A nanobody against a Zymoseptoria 14-3-3 domain-containing protein

A lone tryptophan sits at the end of a helix in this site on a 14-3-3 domain-containing protein from Zymoseptoria, among leucines, methionines and charged side chains. The binder is a nanobody, numbered sequentially along its chain rather than by an antibody scheme. Nothing here is measured: structures and binding outcomes alike are computed.

Target sequence: MLHSNTTRKRALNKQETERALYLSLYELMNRASTVGDEETAFALASILAQDEHCPILYRAHAHMLLGLWLDAPESIEHAKEAITMLEEDYYDELEADGRLQDFDREQVALAKRILRMAEEKAAAVEKNVEADIGCAGPE

Starting nanobody: EVQLVESGGGLVQTGDSLRLSCAASGSIAGALGWAWFRQAPGKQRELVARVFLFGTTEYADFAKVRFTISRDTAKQTVYLQMSSLRPEDTAVYYCAVRYDRRDYWGQGTQVTVSS

At the start, the binder's F54 rests against target H61, M64, L65 and L110, while F52 covers target N30, R31 and T34. Binder E58 and R101 form salt bridges with target R31 and E38, respectively.

Step 1. T56N, in CDR2, leaves predicted affinity about the same. Threonine only grazes target Y26 and N30, and asparagine grazes N30 alone, so neither polar side chain appears to contribute much. The starting design stays.

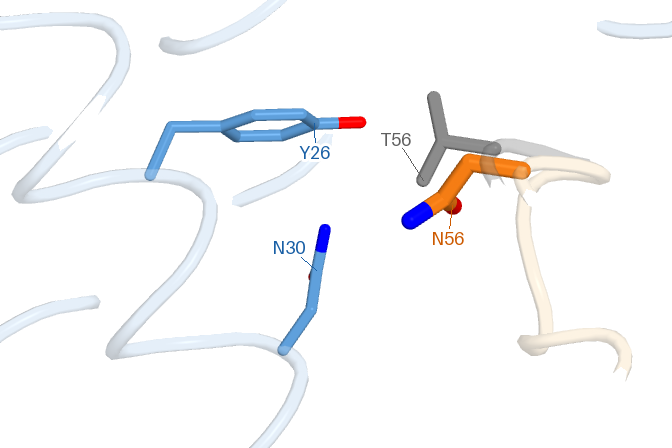
T56N near target Y26 and N30, with the old side chain gray, the new one orange and target residues blue. These views use one predicted model apiece and draw its polar contacts as dashes; some don't hold up in repeat predictions, and the text doesn't count them.

Step 2. With A29W and G33S in CDR1 and L53W in CDR2, computed binding goes down sharply. Previously, A29 brushes target R113 and M117, G33 brushes T34, and L53 lies against L110. The variant cannot be placed reliably on the target. Two bulky tryptophans may crowd the interface, but no single replacement can be blamed, and none is kept.

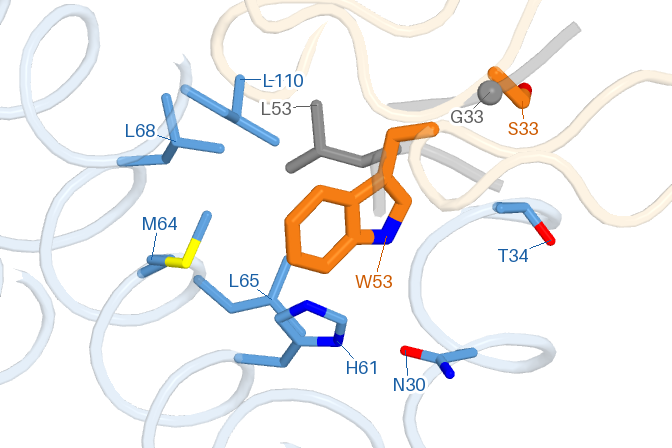
L53W and G33S with target N30, T34, H61, M64, L65, L68 and L110.

Step 3. I28V and G30V in CDR1, together with T56N, give much higher predicted affinity. Where glycine hardly reaches target L68 and M117, V30 nestles against L68, L110, R113, I114 and M117. Position 28 has no lasting contact either way, and position 56 still skims target Y26 and N30. Valine filling a largely hydrophobic patch is the likeliest explanation, although it is not tested alone. All three replacements carry forward.

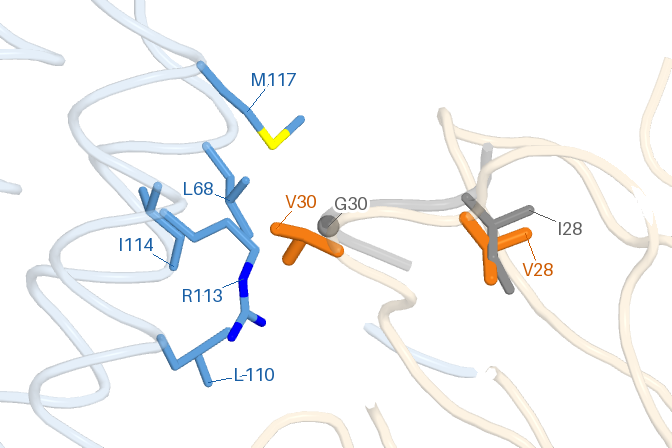
G30V and I28V with target L68, L110, R113, I114 and M117.

Step 4. Combining L32I in CDR1 with L53I and F54E in CDR2 makes predicted affinity far lower. In the best design so far, L32 and F54 make backbone hydrogen bonds to target T34 and Q107, respectively, and L53 and F54 share target L110. No dependable binding arrangement emerges for the variant. Putting a charge into the ring's mostly nonpolar pocket is plausibly costly, but the isoleucines may also matter. All three are dropped.

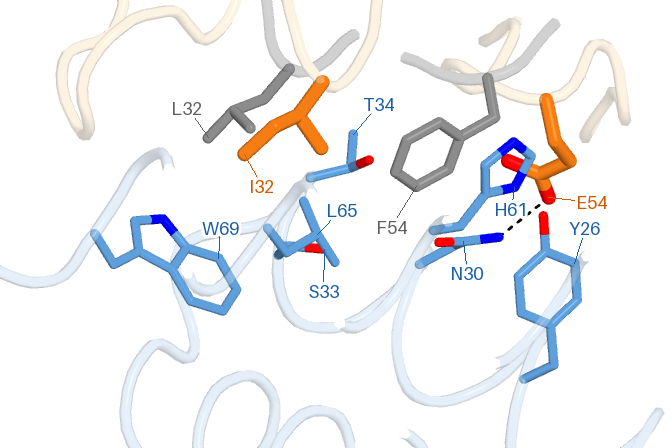
F54E and L32I with target Y26, N30, S33, T34, H61, L65 and W69.

Step 5. Computed binding goes down with L32N, F52I and L53V. Position 32 trades its backbone hydrogen bond to target T34 for a hydrogen bond to S33. I52 keeps target N30 and T34 but loses R31, and the shorter V53 still meets L110. These shifts do not single out a cause, and the set is discarded.

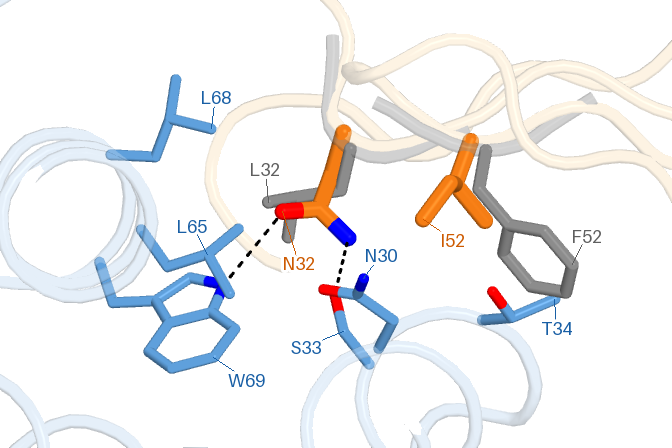
L32N and F52I, with the old binder laid onto the new pose, beside target N30, S33, T34, L65, L68 and W69.

Step 6. F52G, in CDR2, makes predicted affinity higher. The ring's packing against target N30, R31 and T34 gives way to a faint touch on T34. Elsewhere, binder R50 gains target V35 and binder D100 forms a salt bridge with K121, while L32 and R98 lose their hold on target T34. Removing the side chain may let the loops settle better on this fairly polar stretch of helix. G52 is kept.

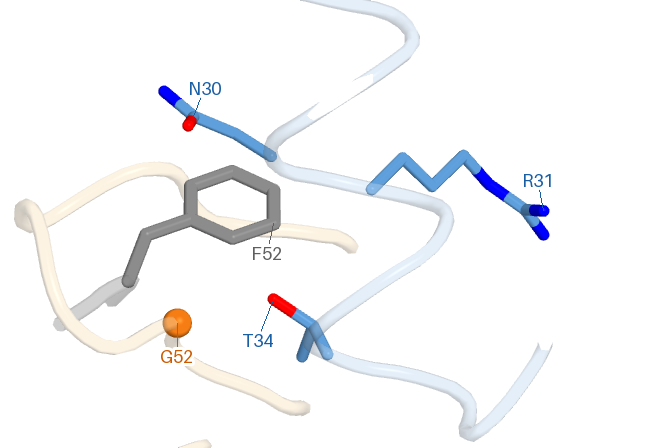
F52G beside target N30, R31 and T34.

Step 7. After E58R, in CDR2, computed binding goes down steeply. Glutamate is only lightly in touch with target R31 and V35 at this point, but arginine brings a positive charge close to R31. Repulsion probably explains the loss, which a new hydrogen bond and packing between binder Q76 and target R113 do not offset. E58 stays.

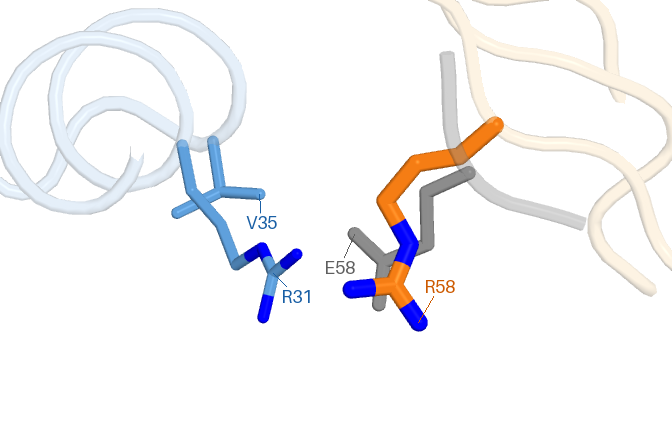
E58R beside target R31 and V35.

Step 8. Predicted affinity is essentially unchanged by Y99K, in CDR3. Tyrosine leans on target M117, whereas lysine finds no stable partner, and binder D100 loses its salt bridge to K121. Neither interaction seems essential here. Y99 is retained.

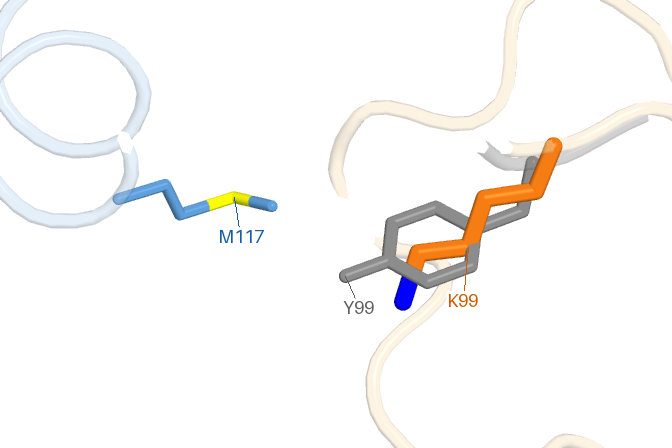
Y99K beside target M117.

Step 9. A31S, in CDR1, results in lower predicted affinity. Neither residue makes sustained contact with the target, so the contacts leave the decline unexplained. The added hydroxyl might disturb the loop carrying V30. A31 stays.

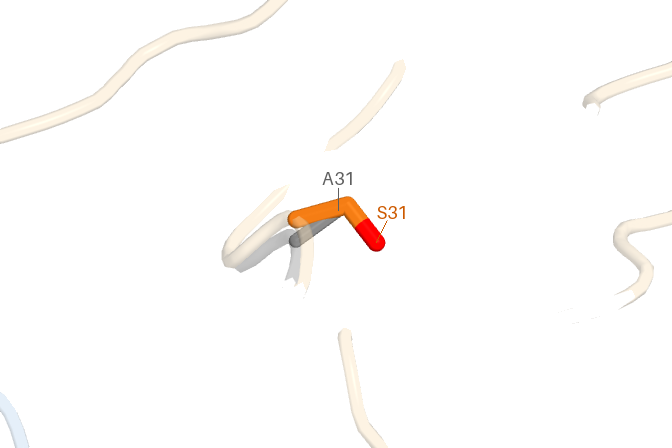
A31S, with no target residue close enough to be drawn.

Step 10. Computed binding goes up with R50G, in CDR2. Arginine lies across target T34 and V35, while glycine scarcely meets T34. Binder E58 now packs against target R31 and T34, and L32 reaches L68, although binder R98 leaves target G36. Losing a long, positive side chain may let its neighbours approach the helix bearing R31 more closely. G50 joins the best design so far.

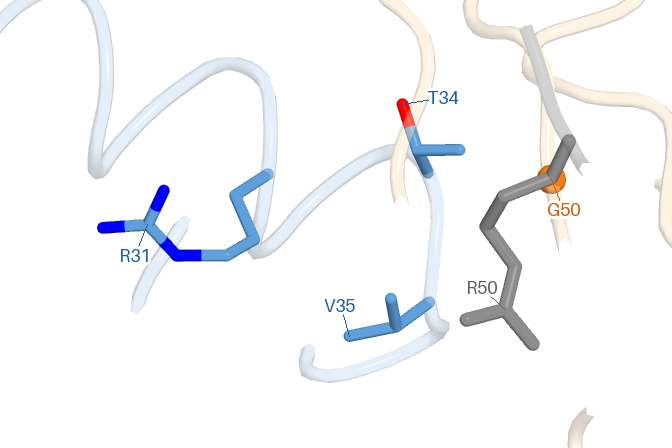
R50G beside target R31, T34 and V35.

Step 11. R98L, in CDR3, holds predicted affinity about level. A salt bridge to target E38 is exchanged for packing on G36. Binder Y59 gains a backbone hydrogen bond to target R31, while binder D103 comes near the like-charged E38. Gains and losses may cancel, and R98 remains.

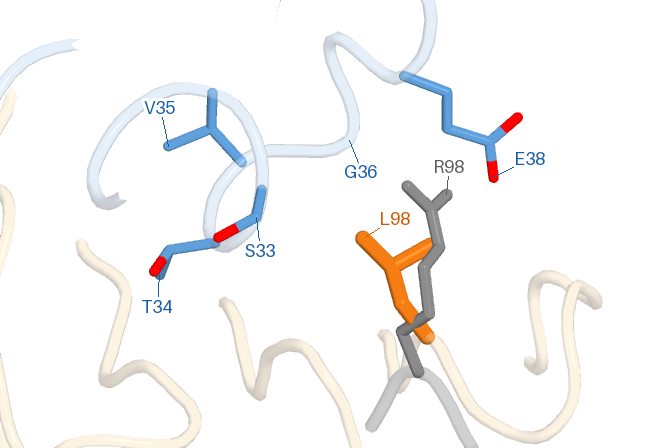
R98L with target S33, T34, V35, G36 and E38.

Step 12. With R102Y, also in CDR3, computed binding hardly moves. Neither side chain engages the target consistently, which fits a position outside the interface. The replacement is not adopted.

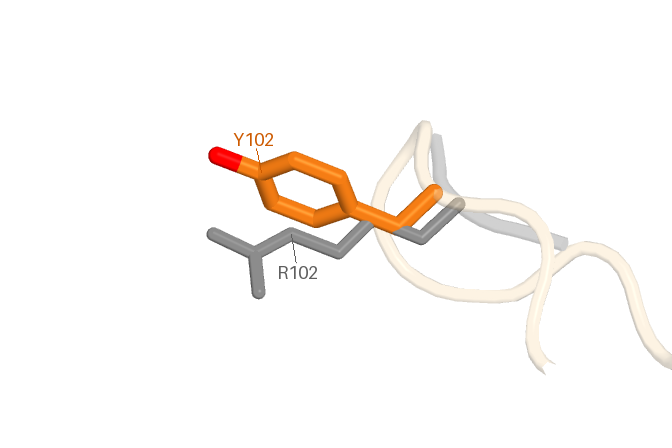
R102Y, with no target residue close enough to be drawn.

Step 13. Predicted affinity is much lower with F54L, in CDR2. Phenylalanine spans target H61, M64, L65 and L110, but leucine keeps only H61, and new contact between binder L53 and target L68 does not compensate. Hydrophobicity alone seems insufficient, as the pocket appears to need the ring's reach and flat shape. F54 stays.

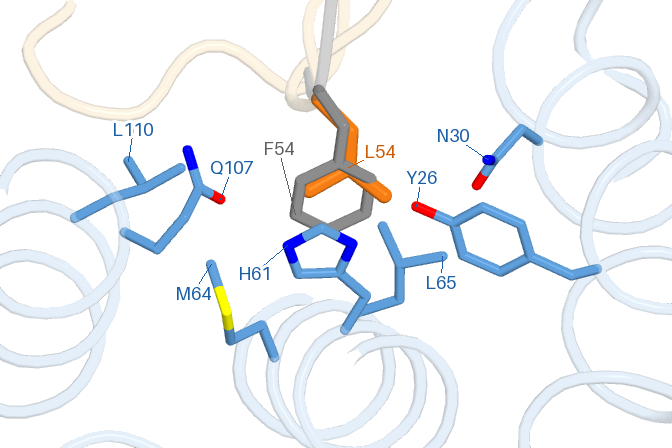
F54L among target Y26, N30, H61, M64, L65, Q107 and L110.

Step 14. V30F, in CDR1, sends computed binding far down. Valine sits against target L68, R113 and I114. Phenylalanine keeps L68 and R113 and adds L110 and M117, but loses I114. Binder D100 also comes off target M117, while R98 regains G36. The ring touches more residues yet probably fits less snugly, so V30 is retained.

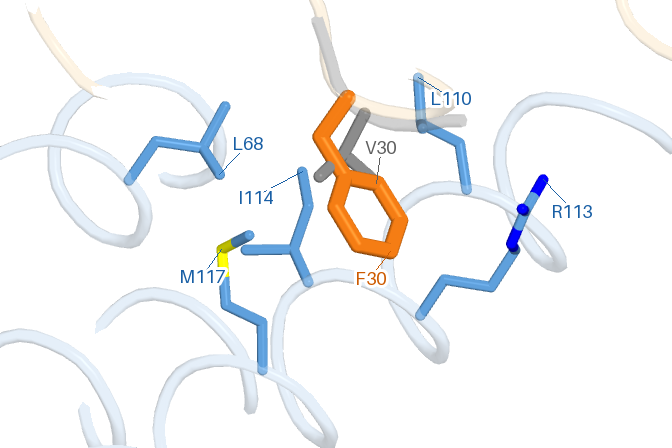
V30F among target L68, L110, R113, I114 and M117.

Step 15. For L53S, in CDR2, predicted affinity is lower. Leucine presses on target L110, whereas serine merely skirts L65, L68 and L110. Binder V30, F54 and R98 pick up target L110, N30 and G36, respectively, but a small polar side chain seems a poor match for this leucine-rich surface. L53 stays.

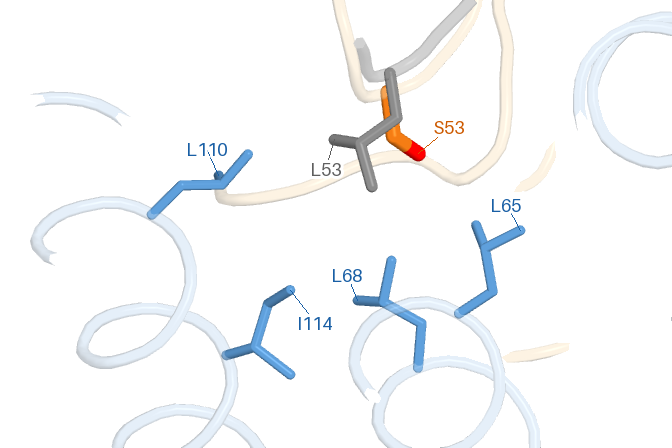
L53S with target L65, L68, L110 and I114.

The best design overall comes from step 10 and carries I28V, G30V, R50G, F52G and T56N. Its predicted affinity is far higher than at the start, and its interface is modelled with confidence.

Final nanobody: EVQLVESGGGLVQTGDSLRLSCAASGSVAVALGWAWFRQAPGKQRELVAGVGLFGNTEYADFAKVRFTISRDTAKQTVYLQMSSLRPEDTAVYYCAVRYDRRDYWGQGTQVTVSS

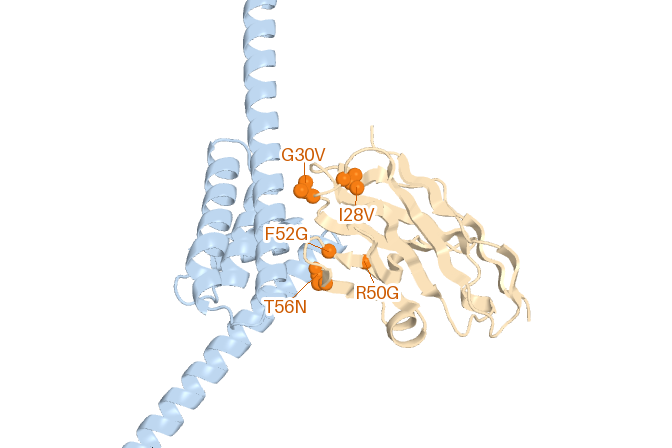
The whole final complex, with the target pale blue, the binder pale orange and side chains that differ from the start as orange spheres.

The predictions favor a binder that fits this target's hydrophobic surface closely. That means phenylalanine at binder position 54 for target H61, M64, L65 and L110, leucine at 53 for L110, and a compact valine at 30 for L68, R113 and I114. Binder L32 extends this cover to target L68 and W69. They also favor glycine at 50 and 52, facing target T34, and glutamate at 58 to pair with target R31.

In CDR3, binder R98, D100 and R101 form modelled salt bridges with target E38, K121 and D71, respectively, though the first two can each be lost with little predicted cost. Positions 98, 99 and 102 tolerate the replacements tried. The predictions argue against a positive charge at 58, a bulky ring at 30, a smaller aliphatic side chain at 54, and serine at 31 or 53.